The target is RraB, a ribonuclease E inhibitor from Sphingomonadaceae, and the sequence used may be just one domain of the protein. Its site spans helical surfaces and the neighboring strands and loops, mixing hydrophobic side chains with charged ones.

Target sequence: MVGAAVIDAVADVEIRWQSHVVTLFDENAEVLRGMRDRGVDLDVERTVDFSHIFPTERDAHNFIQACSKAGFAAVKTTVADMDDFDVTVSKAMTPSCVQISETEDLLGKLASRHNGRADGWGFWSN

The binder is a 113-residue nanobody (VHH), numbered sequentially along its chain rather than by an antibody scheme.

Starting binder: EVQLVESGGGVVQPGGSLRLSCVASRITISGDYMAWYRQTPGNQRDWLATIFDDGSKNYADSVKGRFTVSRDNAKNTVYLQMNSLRPEDTALYYCRDSDDDYWGQGTLVTVSS

Structure prediction before any mutation:
Amino acid sequence: MVGAAVIDAVADVEIRWQSHVVTLFDENAEVLRGMRDRGVDLDVERTVDFSHIFPTERDAHNFIQACSKAGFAAVKTTVADMDDFDVTVSKAMTPSCVQISETEDLLGKLASRHNGRADGWGFWSN
Amino acid sequence: EVQLVESGGGVVQPGGSLRLSCVASRITISGDYMAWYRQTPGNQRDWLATIFDDGSKNYADSVKGRFTVSRDNAKNTVYLQMNSLRPEDTALYYCRDSDDDYWGQGTLVTVSS
């Protein structure tokens, strides 16, 4: 099952903080290369989940509404043992580095307007 | 406050093209993005495309590759270039600012053979 390997790769990228000089594109290219090397088929459409963290429930709710108006599907997720509020935005795409990076950057900027931040991405590969 | 006026609709044959315009009033648009929607009778408004301040764009799957949203800040105008039009694109088209709950009267697009 490829889902566990994909989750591990995303988690590793999120935990390994890189300096501000490392671009989002370069980081995601490394992750996607690792997935391909492990046999994940990146040439099929997948539902990619983009995670975001907010300090208050109101901020998360406002982000969800802003996402809906901009055409993104967003849902709150339960954050166990944390005071933070998590929102997952899901988008169907062929997961290319360009598509992932552009989407991550755009949603991260929108989250920042609502006092949140991007917290990684991933997808289930059955 | 912002007033948004849609224009450019009309009657066109399948495969044709139209360019819609959304002109904001002299009051500065206060939101992070502008979006296009459309509505057919008896249905909810469907989101089509969004353009953000930095030029980033997002499209609904049904129009991706056929429609292009663009912005001319000097004219306070957002455009929707619609190519390869199909009968199912027949609808009333609206634009919307991110922070504005206002819906204008829209502009009618009719695609018929």
């Amino acid at each position: 099952m490829v889902g566990a390997a994909v989750i591990d790769a995303v988690a590793d990228v999120e935990i390994r903080w890189q300096s501000h000089v490392v671009t989002l594109f370069d980081e995601n290219a490394e992750v996607l290369r690792g997935m391909r090397d492990r046999g994940v088929d990146l040439d099929v459409e997948r539902t990619v989940d983009f995670s975001h963290i907010f300090p208050t429930e109101r901020d998360a709710h406002n982000f969800i509404q802003a996402c809906s108006k901009a055409g993104f599907a967003a849902v709150k997720t339960t954050v166990a043992d944390m005071d933070d509020f998590d929102v997952t935005v899901s988008k169907a795409m062929t997961p290319s580095c360009v598509q992932i990076s552009e989407t991550e950057d755009l949603l991260g900027k929108l989250a920042s307007r609502h006092n949140g931040r991007a917290d990684g991405w991933g997808f289930w590969s059955n | 406050e912002v007033q948004l006026v849609e224009s450019g609709g009309g009657v066109v044959q399948p495969g044709g093209s139209l360019r819609l315009s959304c002109v904001a009033s002299r009051i500065t648009i206060s939101g992070d993005y502008m979006a296009w929607y459309r509505q057919t009778p008896g249905n909810q408004r469907d989101w089509l495309a969004t353009i953000f301040d930095d030029g980033s764009k997002n499209y609904a799957d049904s129009v991706k590759g056929r429609f292009t949203v663009s912005r001319d800040n000097a004219k306070n105008t957002v455009y929707l270039q619609m190519n390869s039009l199909r009968p199912e694109d027949t609808a009333l088209y609206y634009c919307r600012d991110s922070d504005d709950d206002y819906w204008g009267q829209g502009t009618l697009v009719t695609v018929s053979s």

All structures and outcomes here come from computer prediction, not from experiment. Each mutant is built on the running best, initially the starting binder, and compared with it.

The first mutant is F52->L/S98->N. Binder F52, in CDR2, rests against target L106, while S98 in CDR3 only grazes target K69. Should the pair be adopted, the target is predicted to be held about equally tightly, so the starting binder stays. L52 just brushes target K109 and L110, and N98 packs on K69 and makes a backbone hydrogen bond to it. Binder Y33 picks up target R113 and S56 hydrogen-bonds to target K109, but D32 loses its salt bridge to R113 and Y33 its bond to the target A66 backbone. The gains and losses may roughly cancel.

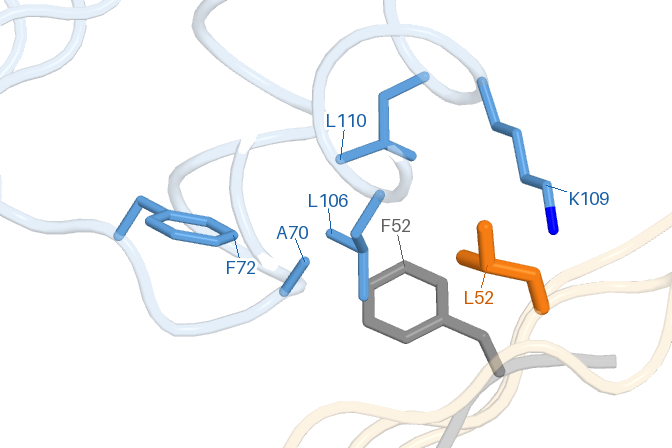
F52->L near target A70, F72, L106, K109 and L110, with the old side chain gray, the new one orange and target residues blue. Only one of the repeated predictions is pictured each time, with dashes for its possible hydrogen bonds; the description keeps to bonds found in a majority of the models.

Next is D32->R/N58->T. Binder D32, in CDR1, forms a salt bridge with target R113. N58, in CDR2, packs on target F72 and hydrogen-bonds to K91 and the A70 backbone. After these edits, the modelled binder holds on more loosely than the running best does, and no reliable pose emerges. Arginine could repel R113, and threonine may be too short to replace the asparagine amide. Either could be responsible.

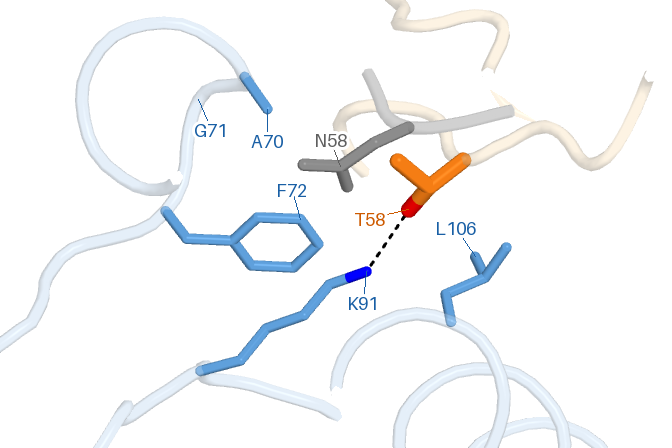
N58->T among target A70, G71, F72, K91 and L106.

G31->S/N58->D changes a CDR1 glycine that lightly touches target R113, along with the asparagine that links target A70, F72 and K91. When the pair is introduced, predicted binding declines and the binder's placement becomes uncertain. Aspartate might suit K91, but it cannot donate a hydrogen bond to a backbone carbonyl as asparagine can. Serine may also restrict the loop where glycine leaves it free.

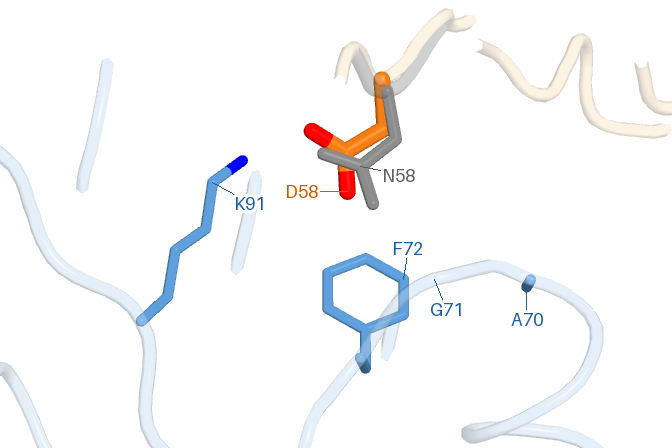
N58->D laid onto the earlier design's pose, beside target A70, G71, F72 and K91.

S56->L/N58->M puts hydrophobic side chains at two CDR2 positions: S56, which lies against target L106, and N58, with its bonds to A70 and K91. With both in place, the binder is predicted to underperform the running best, and its pose is unresolved. Although target L106 and F72 are nonpolar, extra bulk may not fit here, and methionine cannot reproduce the amide's hydrogen bonds.

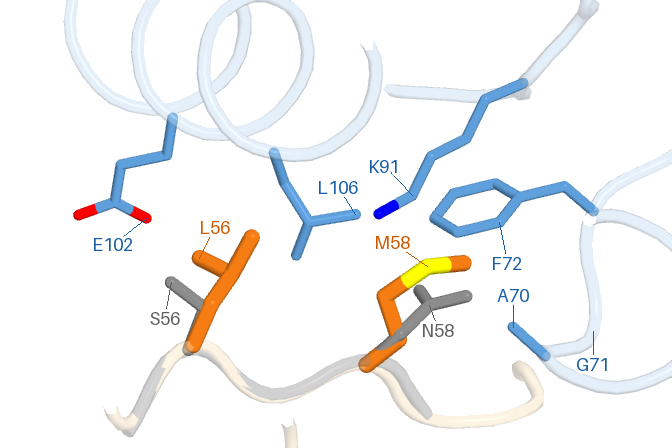
S56->L/N58->M on the earlier design's pose, with target A70, F72, K91, E102 and L106.

S56->T, alone, adds a methyl group to the binder serine beside target L106. Introducing it decreases the computed affinity and leaves no trustworthy pose. Since the hydroxyl is retained, the likely trouble is the branch, which could crowd L106 or strain the CDR2 turn. A preference for a small residue would also fit the leucine mutant.

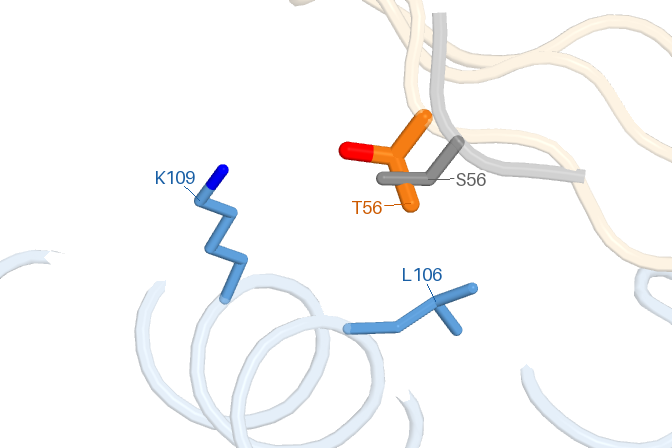
S56->T next to target L106 and K109.

D99->S alters a CDR3 aspartate that has no consistent contact with the target. The predicted outcome is essentially no change in affinity, and the starting binder remains the running best. S99 only skims target K69, which suggests that neither side chain contributes much in this pose.

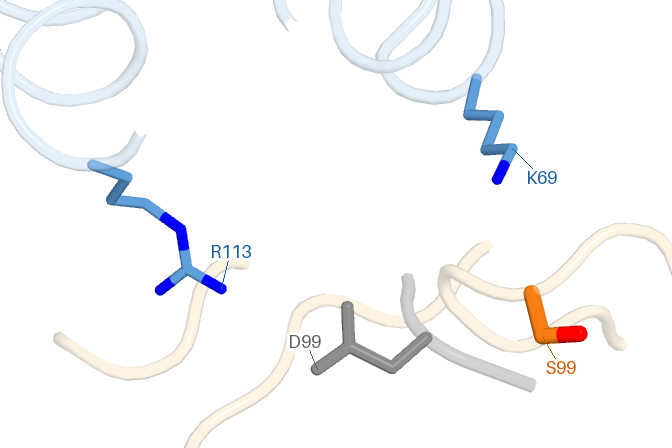
D99->S with target K69 and R113.

Y33->G/F52->A removes two aromatic rings. Binder Y33, in CDR1, packs on target K69 and A70 and hydrogen-bonds to the A66 backbone, while F52 meets L106. Should these edits be adopted, the target is expected to be held more weakly. No convincing pose is found, plausibly because such small residues leave the helical surface uncovered, though the two losses cannot be separated.

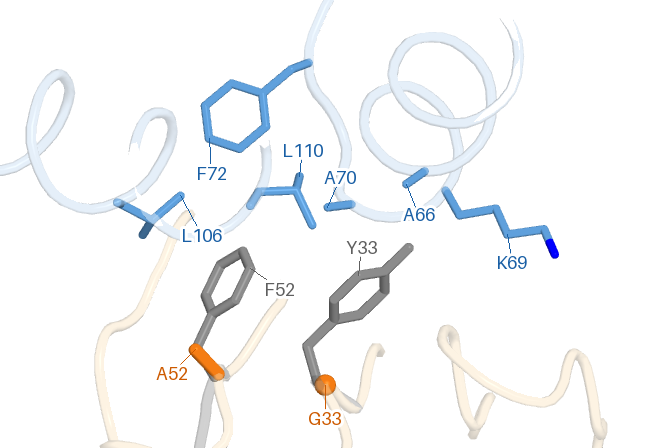
Y33->G/F52->A placed on the earlier design's pose, facing target A66, K69, A70, F72, L106 and L110.

F52->L now comes by itself, replacing the ring that rests on target L106. After this edit, the modelled binder holds on far more tightly than the running best does, and it becomes the new running best. L52 packs on target A70. Around it, binder D54 gains a salt bridge to R113, N58 reaches L106, and Y59 makes a backbone hydrogen bond to K91. Binder D32 lets go of R113, and Y33 of the A66 backbone.

Leucine is still hydrophobic but smaller, and it probably lets CDR2 settle more snugly against the target. The first mutant contains the same edit without the benefit, so S98->N appears to offset it, for reasons the contacts do not make clear.

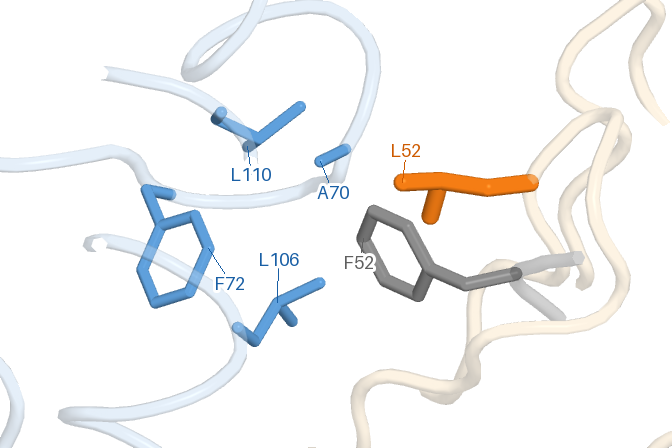
F52->L with target A70, F72, L106 and L110.

D53->T changes a CDR2 aspartate that, in the L52 binder, forms a salt bridge with target R113. When it is introduced, predicted binding declines sharply, with no dependable pose. Threonine cannot pair with arginine's charge, so the lost bridge is the simplest explanation, and neighboring D54 apparently cannot cover for it.

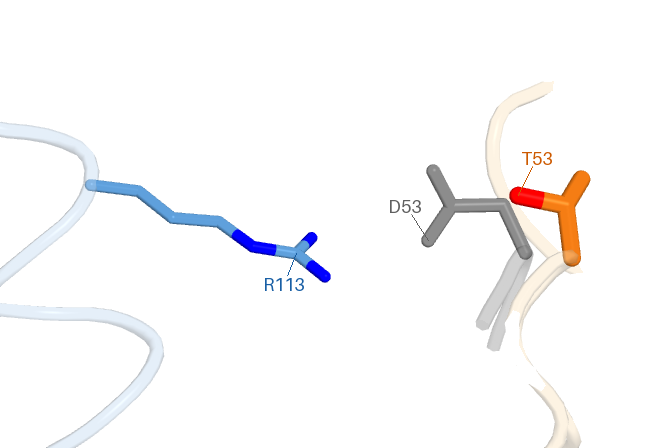
D53->T laid onto the earlier design's pose, beside target R113.

Y33->T/N58->S shortens two side chains. Binder Y33 now packs on target K69 and A70 and hydrogen-bonds to R113, while N58 touches F72 and L106 and keeps its bonds to A70 and K91. With the pair in place, the binder is predicted to underperform the running best by a wide margin, and it cannot be placed with confidence. Both replacements carry hydroxyls, but they probably lack the reach to meet the same partners.

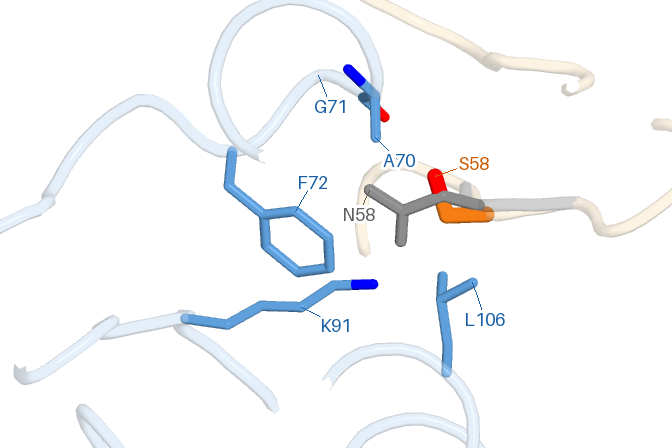
N58->S on the earlier design's pose, among target A70, G71, F72, K91 and L106.

Y33->W/G55->A enlarges the ring lying on target K69 and A70 and adds a methyl to a CDR2 glycine with no lasting target contact. Introducing the pair greatly decreases the computed affinity, and the pose is left undetermined. Tryptophan lacks the hydroxyl available to R113 and may be too broad. Alanine could equally be at fault, since glycines in turns often adopt backbone angles that other residues resist.

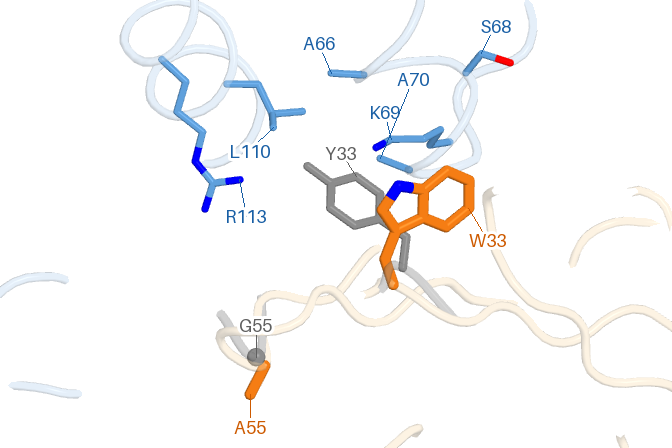
Y33->W/G55->A placed on the earlier design's pose, near target A66, K69, A70, L110 and R113.

N58->Y/Y59->I edits the binder asparagine between target A70, F72, K91 and L106, and the adjacent tyrosine whose backbone bonds to K91. The predicted outcome is a large loss of affinity, without a credible pose. A ring at 58 may be too big for the space the amide fills. Isoleucine retains the backbone groups at 59, so any harm there would probably be indirect.

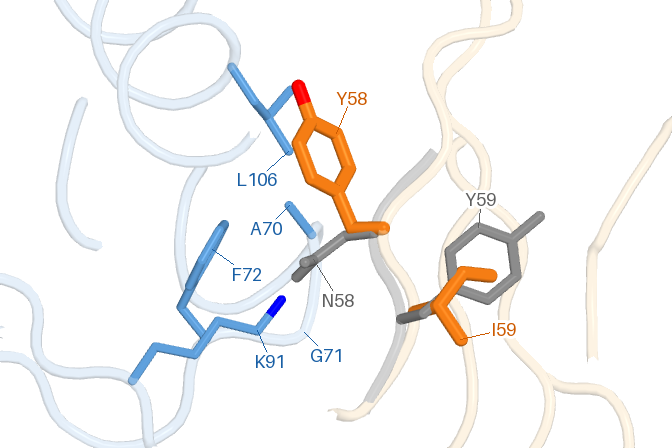
N58->Y/Y59->I on the earlier design's pose, with target A70, G71, F72, K91 and L106.

K57->V/D99->N removes two charges. Binder K57, in CDR2, grazes target L106, and D99 now packs on target K69 and forms a salt bridge with it. Should the pair be adopted, the target is predicted to be held more tightly, and this mutant takes over as the running best. V57 still only grazes L106, and N99 stays against K69 without the bridge. Binder L52 and S56 now pack on L106 as N58 releases it. Valine may stiffen the CDR2 strand, but neither edit is tested alone, so neither can take the credit.

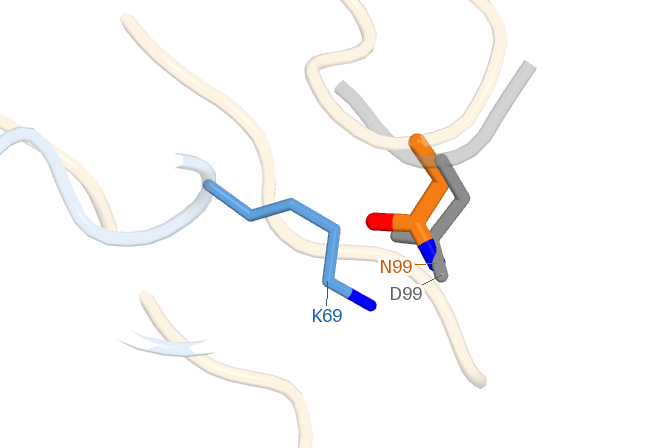
D99->N beside target K69.

N99->W puts a large ring in place of the binder asparagine lying against target K69. After this edit, the modelled binder holds on more loosely than the running best does. W99 also packs on K69, so the contacts do not explain the decline. Aspartate, serine and asparagine are each tolerated here in some design, hinting that a compact polar residue suits the position.

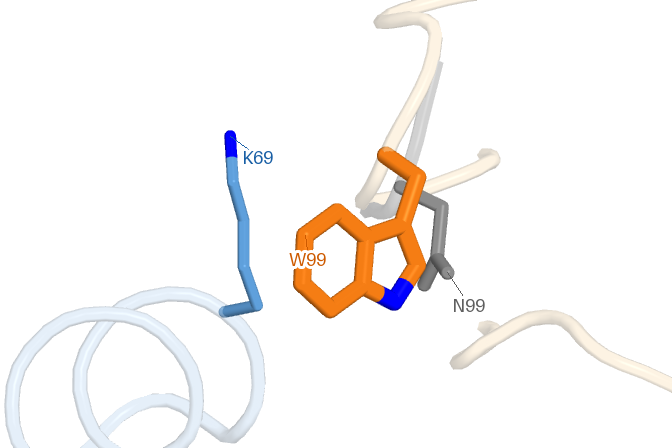
N99->W beside target K69.

T50->G strips the side chain from a CDR2 threonine that packs on target A70 and hydrogen-bonds to its backbone. When it is introduced, predicted binding declines steeply and no well-defined pose remains. Glycine offers neither a hydroxyl nor a packing surface, and it may loosen the binder's strand as well.

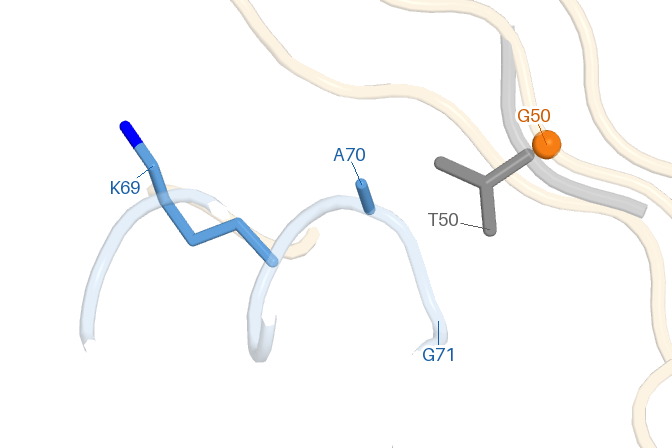
T50->G laid onto the earlier design's pose, facing target K69, A70 and G71.

Y33->R/L52->I changes the binder tyrosine on target K69 and A70 and the leucine spanning A70 and L106. With both in place, the binder is expected to fall far short of the running best, and its position on the target is unclear. Arginine brings positive charge near target K69 and R113, while isoleucine branches closer to the backbone than leucine and may fit differently. The blame could lie with either.

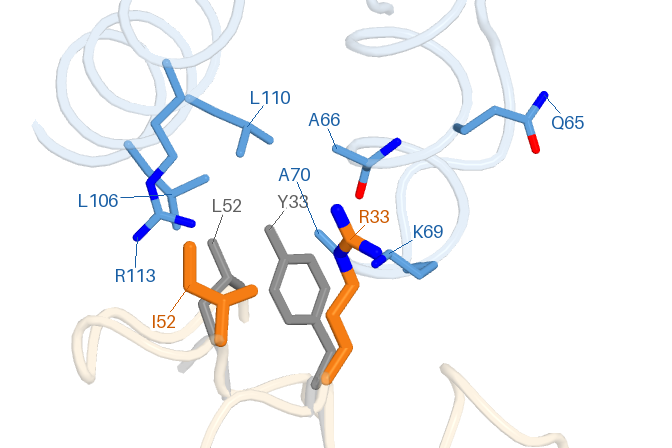
Y33->R/L52->I on the earlier design's pose, near target A66, K69, A70, L106, L110 and R113.

T50->V/N58->Y replaces two binder residues that hydrogen-bond to the target A70 backbone, with N58 also contacting F72 and K91. Introducing the pair greatly decreases the computed affinity, and the prediction settles on no firm pose. Valine keeps threonine's shape without its hydroxyl, and tyrosine again adds bulk at 58. Together they may leave the A70 backbone short of polar partners.

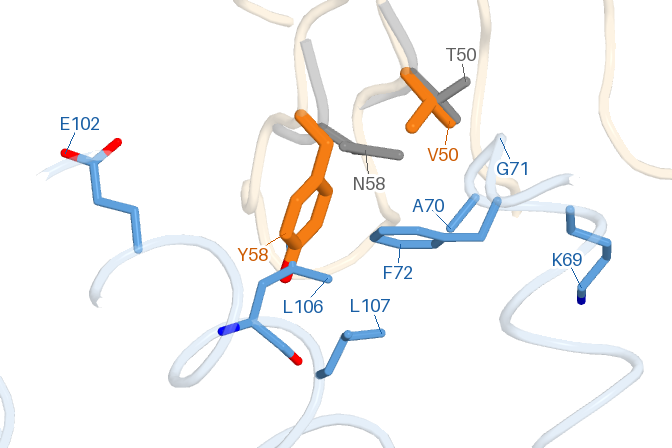
T50->V/N58->Y placed on the earlier design's pose, among target K69, A70, G71, F72, E102 and L106.

The best design overall carries F52->L/K57->V/D99->N. It is predicted to bind far better than the starting binder, and its interface is modelled with confidence.

Final binder: EVQLVESGGGVVQPGGSLRLSCVASRITISGDYMAWYRQTPGNQRDWLATILDDGSVNYADSVKGRFTVSRDNAKNTVYLQMNSLRPEDTALYYCRDSNDDYWGQGTLVTVSS

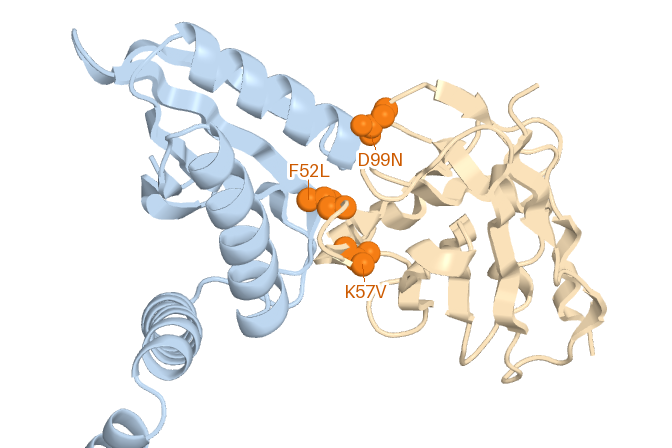
The whole final complex, with the target pale blue, the binder pale orange and the side chains that differ from the start as orange spheres.

For this target, the predictions favor a closely fitted CDR2. At binder 52 they prefer leucine, which covers target A70 and L106, to phenylalanine. They also favor threonine at 50, bonded to the A70 backbone, aspartate at 53 facing R113, and a small serine at 56 beside L106 and K109. Single edits support each of these. Y33, on target K69 and A70, and N58, linking A70, F72 and K91, also look worth keeping, although they are only ever changed alongside another residue. V57 and N99 are supported as a pair.

Binder D54 adds to the pairing with R113, the Y59 backbone meets K91, and S98 and N99 lie against K69. The framework contributes too, with binder W47 on target G71, D61 at M93 and Q99 (though near the like-charged E45), and K64 paired with E102.

The predictions argue against removing the side chain at 50 or the charge at 53, and against added bulk at 56 or tryptophan at 99. Less certainly, they disfavor replacing the amide at 58 and pointing arginine from 32 or 33 toward the target's positively charged K69 and R113.